# Shaping a minibinder against Staphylococcus aureus ferritin

How can a small helical protein cover a patch of nonpolar side chains while accommodating the charges of both signs around it? That is the problem posed by this site on the bacterial non-heme ferritin of Staphylococcus aureus, an iron-storage protein. Every structure and outcome here is computed, and none comes from a measurement.

Target sequence: LSKNLLEALNDQMNHEYFAAHAYMAMAAYCDKESYEGFANFFIQQAKEERFHGQKIYNYINDRGAHAEFRAVSAPKIDFSSILETFKDSLSQEQEVTRRFYNLSEIARQDKDYATISFLNWFLDEQVEEESMFETHINYLTRIGDDSNALYLYEKELGARTFDEE

Starting binder, 68 residues: NKYSPDLARYRAEAEAALRRYGGDPPLRGFLQKVLQMISEEEANPPDDDLFDQIEVYLRIARMAIRAL

Backbone model:
């Protein structure tokens, strides 16, 4: 690994743990507002982000480099609505997508084909993550203030589990 | 109304769901609202936004039933 690519991989690894931290803050907001199903949805998303961080950690070790853990910023903790948490989640995933595009460009410039191959998994994952949040935003927008519709949708999302495979 | 064939199908689906799952008060109220929206669309000139809303609500109902 070049110095630049290793630094970018470590920065992204720490950003994945920040993303998990941010999703837990969204879960805490949902629980505070008595939306246990949405809270569980975000808890499972946080588990996925920690899995992403672990995946980068393992890759840095497999390349014989040093994985460095760093300070993680405090996330946003207050939201005006459930819909805002999902809109902020899409924005967060779009930022992660841009970060992986930058990583891919560094790896290409270095001709580090192993890292290019490794990053493809994340690029595919980001397409799925953005699509998922776009879908949820569309449903929640249509639901609006309809508390029966929201209750039913919350139960659907609250059944989410995280499967690393 | 150009949506009438679809609305007839959707009404049959919602009525069947209401008969089978109407013992669950949140789902009963939700399905009754879906039937009300279908009746409103049937009684008026085509409203694309209301028709789209009916379809979204039916998708939500299908999700909720699947989770039972």

On the target, Tyr139, Ile143, Ala149, Tyr151, Leu152 and Tyr153 supply the nonpolar surface, while Arg142, Asp146 and Glu156 supply the charges. The binder faces them with helices 2 and 3. Each round makes one or more substitutions in the parent, the best design so far, and is judged against it.

## Round 1: M63I

Binder Met63, in helix 3, lies against the target's Tyr139, Tyr153 and Glu156. What happens when isoleucine takes its place?

Result: Predicted binding is weaker, and the starting design remains the parent. The variant cannot be placed reliably on the target. Isoleucine is shorter and branches near the backbone, so it may lack the reach and flexibility this position needs.

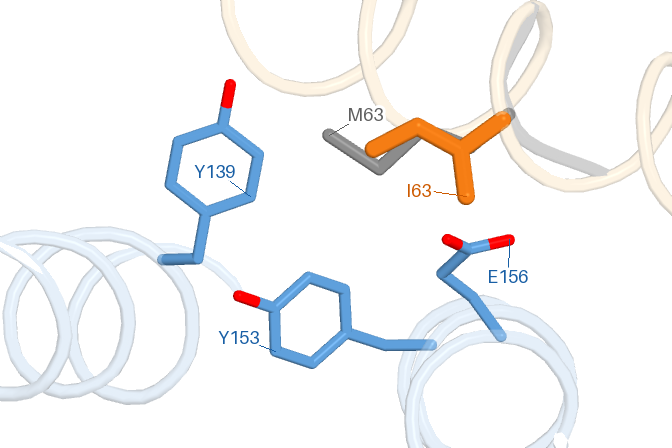
M63I, with the old side chain in gray, the new one in orange, and target Tyr139, Tyr153 and Glu156 in blue. Throughout, dashed lines are the polar contacts of just the one model drawn; the text counts only contacts that most of the models share.

## Round 2: Q53N

Gln53, in binder helix 3, rests against target Arg142 and hydrogen-bonds to both its side chain and its backbone. How does an amide one carbon shorter compare?

Result: Predicted affinity increases, and Q53N is carried forward. Asn53 gives up the backbone hydrogen bond but keeps the other contacts. Binder Asp52 now packs against Arg142, and binder Ile60 replaces Met63 against target Tyr153. The shorter side chain may let the helix settle more favorably.

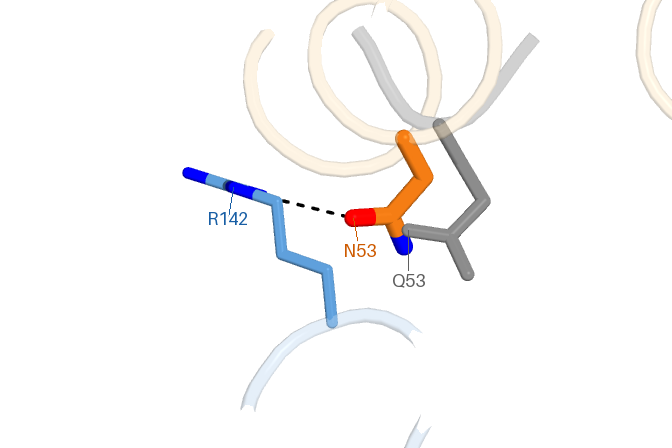
Q53N beside target Arg142.

## Round 3: Y57H

Binder Tyr57, in helix 3, hydrogen-bonds to target Asp146 and covers both that residue and Ala149. What does a histidine ring do here?

Result: The variant is far less likely to bind, by the model, and Tyr57 stays. No dependable bound structure emerges. A smaller, more polar ring probably covers this surface poorly.

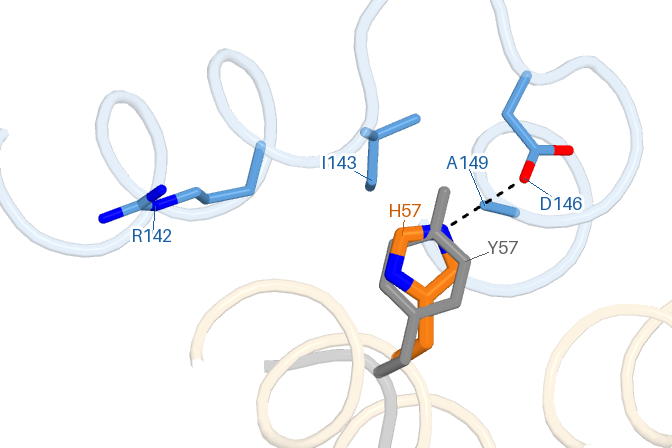
Y57H among target Arg142, Ile143, Asp146 and Ala149.

## Round 4: L7D

Leu7 sits in binder helix 1 and has no lasting contact with the target. Does changing it to aspartate matter?

Result: Predicted binding is greatly reduced, with no well-defined complex, so the parent keeps Leu7. Interface contacts do not explain this. A charge in place of leucine may disturb the fold that supports the binding helices.

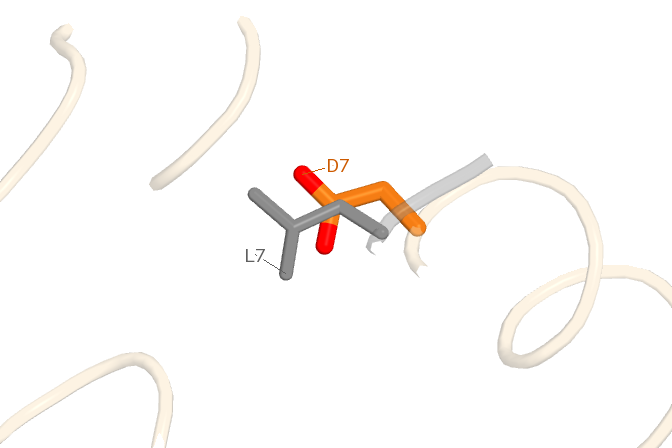
L7D, with no target residue near enough to be drawn.

## Round 5: D49E

In the parent, Asp49 of helix 3 only grazes target Arg142. What follows from lengthening it to glutamate?

Result: Predicted binding is essentially unchanged, and the substitution is not kept. Glu49 also only grazes Arg142. Binder Arg66 gains a salt bridge to target Glu156, while binder Asp52 and Asn53 lose their packing against Arg142, changes that may offset each other.

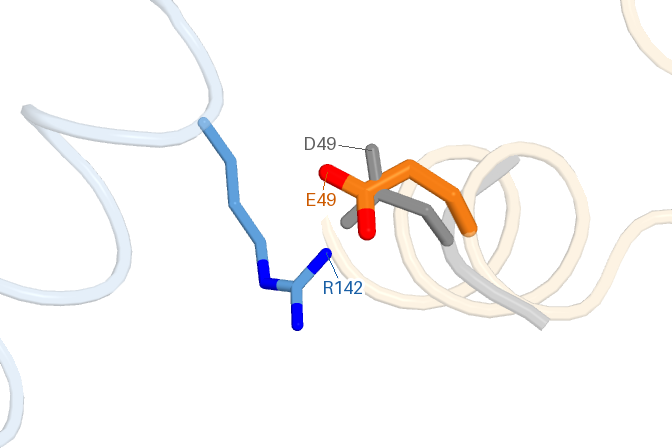
D49E near target Arg142.

## Round 6: G29S/D52N/N53W

Binder Gly29, in helix 2, brushes target Asn148. In helix 3, Asp52 and Asn53 both lean on target Arg142, the former with a salt bridge and the latter with a hydrogen bond. How do serine, asparagine and tryptophan fare in their respective places?

Result: Together they are expected to hurt badly, and the parent stands. The model finds no trustworthy arrangement. Removing a negative charge and adding bulk beside Arg142 are both plausible causes, but no single substitution can be blamed.

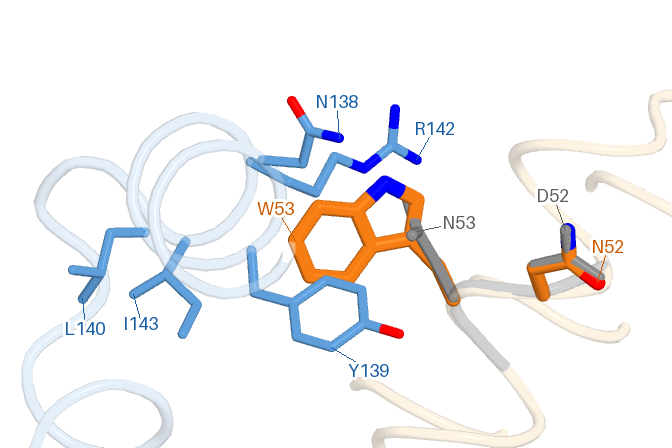
N53W and D52N, with the old binder laid onto the new pose, near target Tyr139, Arg142 and Ile143.

## Round 7: K33R/N53D

Lys33, in binder helix 2, forms a salt bridge with target Asp146, while binder Asn53 touches and hydrogen-bonds to target Arg142. What is the effect of arginine at 33 with aspartate at 53?

Result: Predicted affinity decreases, and the pair is set aside. Asp53 packs against Arg142 and forms a salt bridge with it, but Arg33 hardly reaches Asp146. The lost bridge may outweigh the new one, although the two effects are not separated.

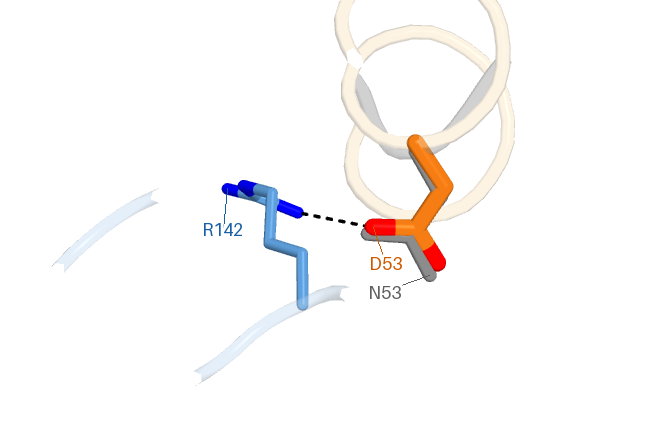
N53D next to target Arg142.

## Round 8: M63K

In the current parent, Met63 rests against target Glu156. How does lysine, also long and unbranched but positively charged, compare?

Result: Predicted binding stays about the same, as does the choice of parent. Lys63 touches Glu156 without forming a salt bridge. Binder Arg59 forms one instead and hydrogen-bonds to target Tyr139. Binder Phe30 gains contact with target Asn148, and Asp52 loses its packing on target Arg142. A flexible cation seems to be tolerated at 63.

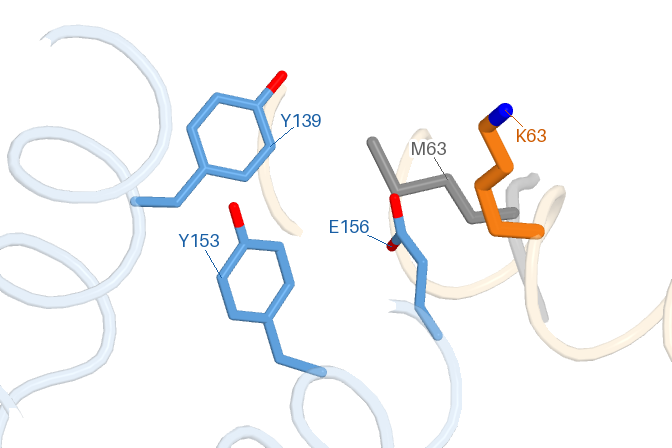
M63K with target Tyr139, Tyr153 and Glu156.

## Round 9: F30L/N53D/M63R

Phe30, in binder helix 2, covers target Ala149 and Leu152. Binder Asn53 hydrogen-bonds to target Arg142, and Met63 lies against target Glu156. What happens when they become leucine, aspartate and arginine?

Result: Predicted binding is much stronger, and all three substitutions enter the parent. Leu30 retains the contacts with Ala149 and Leu152, while Asp53 and Arg63 form salt bridges with Arg142 and Glu156, respectively. Binder Pro26 gains contact with Leu152 but loses a backbone hydrogen bond to target Asn148, and Lys33 loses its bridge to target Asp146.

Matching the charges on either side of the nonpolar patch is a plausible explanation, and leucine may also fit better. The credit belongs to the combination, especially since N53D was also part of the weaker design in round 7.

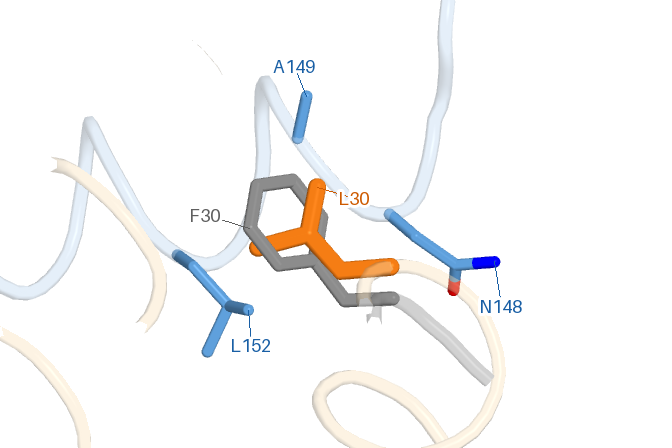
F30L facing target Asn148, Ala149 and Leu152.

## Round 10: D24H/R59D

Asp24, in a binder loop, makes no persistent target contact. Arg59, in helix 3, packs against and hydrogen-bonds to target Tyr139 and has a salt bridge to target Glu156. What comes of histidine at 24 and a reversed charge at 59?

Result: Predicted binding is improved, and both substitutions are kept. Asp59 preserves both interactions with Tyr139 but loses the bridge. His24 skims target Leu152, and binder Leu27 now packs against it. The bridge may be dispensable because Arg63 already pairs with Glu156, but either substitution could account for the gain.

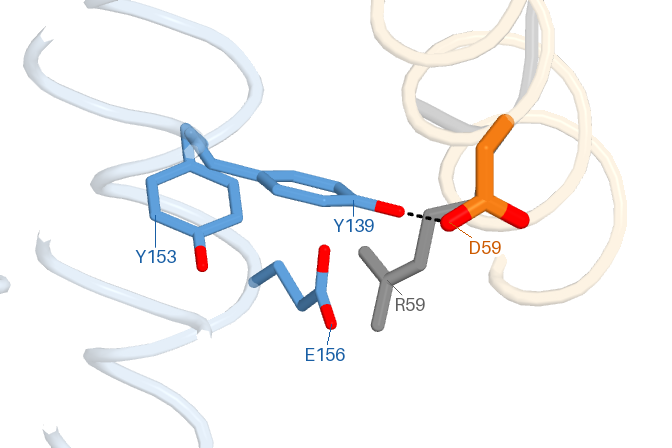
R59D near target Tyr139, Tyr153 and Glu156.

## Round 11: Y57F

Binder Tyr57 now contacts target Ile143, Asp146 and Ala149, and still hydrogen-bonds to Asp146. What does removing its hydroxyl do?

Result: The variant is more likely to bind, by the model, and becomes the parent. Phe57 keeps the same packing without the hydrogen bond. Taken with Y57H, this suggests that the large nonpolar ring is what matters. The hydroxyl's bond may not repay the cost of taking it out of water.

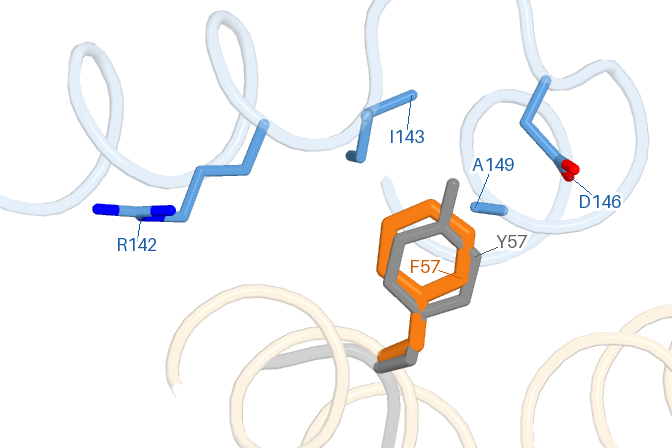
Y57F among target Arg142, Ile143, Asp146 and Ala149.

## Round 12: L30M

Binder Leu30 sits against target Ala149 and Leu152. How does the longer, unbranched methionine perform?

Result: Predicted binding is reduced, so Leu30 stays. Met30 keeps those contacts and adds target Asn148, and binder Lys33 regains its bridge to target Asp146. The contacts therefore do not explain the decline, which might reflect the cost of holding a flexible side chain still.

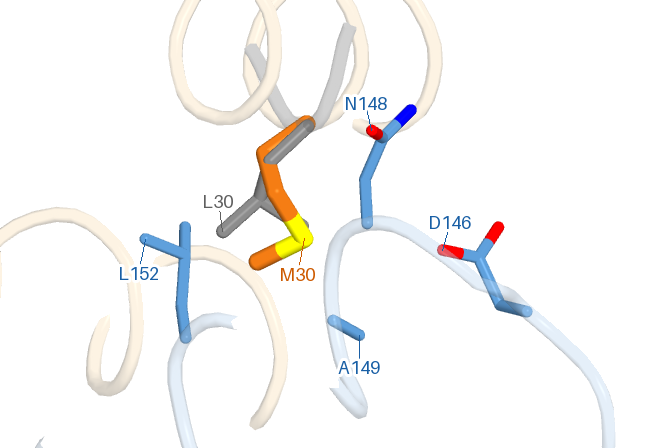
L30M with target Asp146, Asn148, Ala149 and Leu152.

## Round 13: G22P/P25E/D52G

Gly22, in a binder loop, has no regular target contact, and Pro25, in helix 2, just reaches target Asn148. Binder Asp52 packs against target Arg142 and forms a salt bridge with it. What do proline, glutamate and glycine do in these places?

Result: Predicted affinity is little changed, and the parent is retained. Pro22 stays clear of the target, and Glu25 and Gly52 make only glancing contacts. Binder Asp49 also loses its bridge to Arg142, while Ile60 replaces Leu27 against target Leu152. The bridges from 49 and 52 may be expendable with Asp53 present, unless the other substitutions mask their loss.

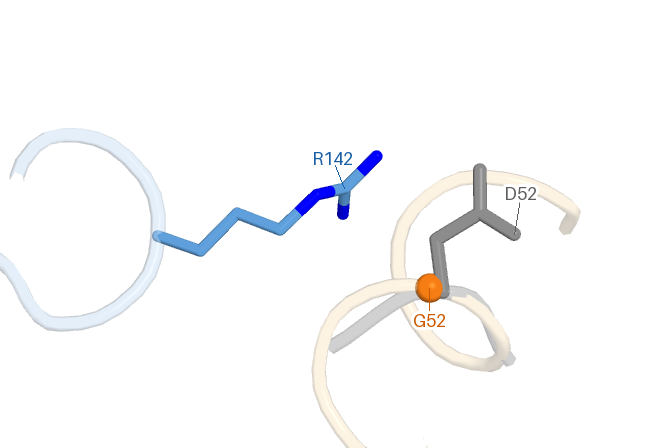
D52G beside target Arg142.

## Round 14: K33N/I60V/A64F

Binder Lys33 has only a marginal contact with target Asp146. In helix 3, Ile60 nestles among target Tyr139, Ile143 and Tyr153, and Ala64 meets target Leu152. What happens with shorter side chains at 33 and 60 and a ring at 64?

Result: Predicted binding is far weaker, and none of the three is adopted. The binder takes up no reliable position. Phenylalanine may crowd Leu152 and valine may leave a gap, but this round cannot distinguish the causes.

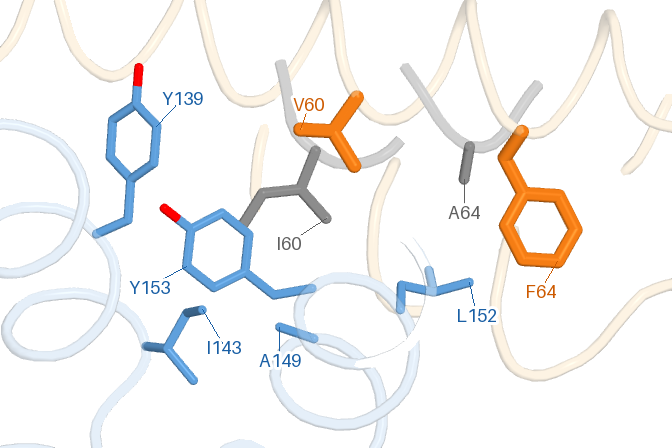
I60V and A64F with target Tyr139, Ile143, Ala149, Leu152 and Tyr153.

## Round 15: K33R/I60V

The parent's Lys33 grazes target Asp146, and its Ile60 contacts target Tyr139, Ile143 and Tyr153. How does a pair of conservative replacements fare?

Result: The pair is expected to hurt, and the parent stands. Arg33 remains at the fringe of Asp146, while Val60 keeps Tyr139 but loses Ile143 and Tyr153. The lost packing is the likelier cause, though arginine could contribute.

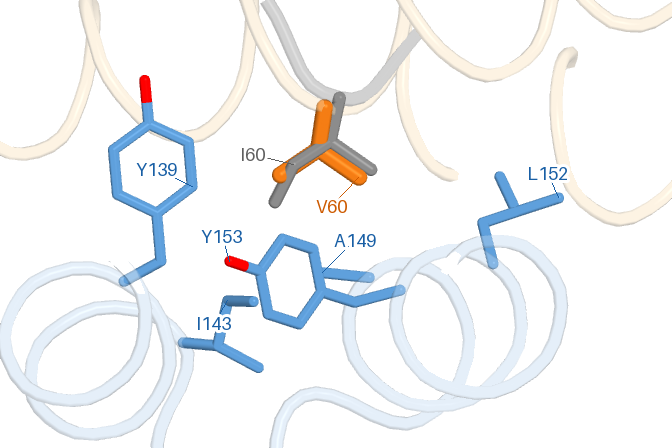
I60V facing target Tyr139, Ile143 and Tyr153.

## Round 16: A64R

The methyl group of binder Ala64 rests on target Leu152. What is the effect of a long, charged arginine there?

Result: Predicted affinity decreases sharply, and Ala64 stays. The model offers no convincing complex. Both designs with a large residue at 64 fare badly, which suggests that the helix lies too close to the target to admit much bulk.

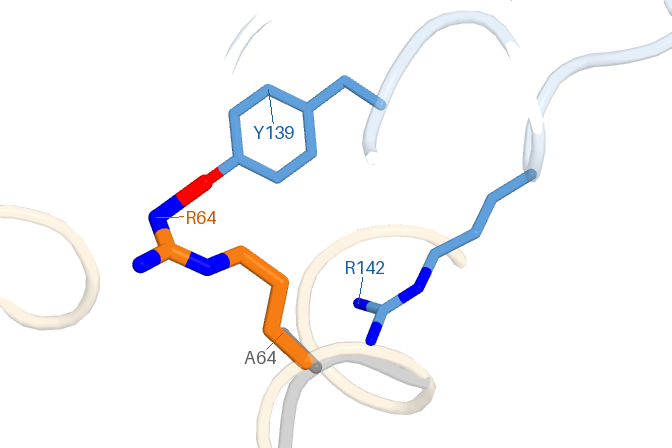
A64R, with the old binder laid onto the new pose, near target Tyr139 and Arg142.

## Round 17: I60V

Binder Ile60 spans target Tyr139, Ile143 and Tyr153. What does removing one carbon do when nothing else changes?

Result: Predicted binding is weaker, and Ile60 is retained. Val60 again packs only against Tyr139. This substitution alone is enough to give a decline like that of round 15, probably because valine leaves the nonpolar patch underfilled.

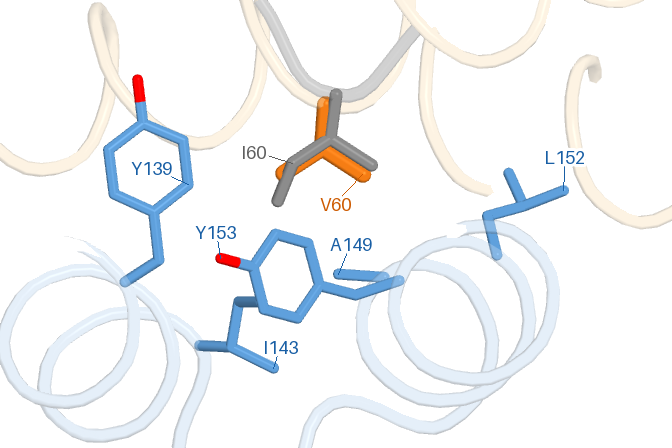
I60V among target Tyr139, Ile143, Ala149, Leu152 and Tyr153.

## What this target wants from a binder

The best design is the parent from round 11. It carries D24H/F30L/Q53D/Y57F/R59D/M63R relative to the start, and its predicted binding is much stronger.

Final sequence: NKYSPDLARYRAEAEAALRRYGGHPPLRGLLQKVLQMISEEEANPPDDDLFDDIEVFLDIARRAIRAL

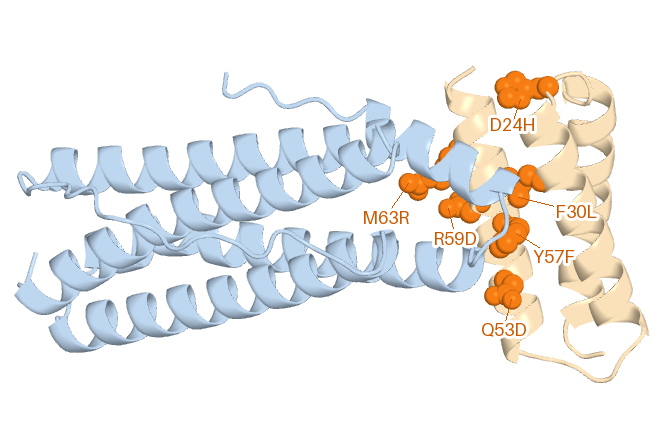
The whole final complex, with the target in pale blue, the binder in pale orange, and side chains that differ from the start as orange spheres.

The predictions favor a closely fitted nonpolar center. On the binder, that means isoleucine at 60 to reach target Tyr139, Ile143 and Tyr153, phenylalanine at 57 over Ile143 and Ala149, leucine at 30 against Ala149 and Leu152, and a small alanine at 64. Binder Pro26, Leu27 and Val56 extend this surface.

Around the center, they favor complementary charges, with binder Asp53 facing target Arg142 and binder Arg63 facing target Glu156, although these arrived together with Leu30. Binder Asp49 and Asp52 also pair with Arg142 but appear less essential, and Asp59 hydrogen-bonds to target Tyr139.

The changes expected to hurt are a shorter side chain at 60, bulk at 64, histidine at 57, isoleucine at 63, methionine at 30, and aspartate in place of Leu7, even though that residue lies away from the interface.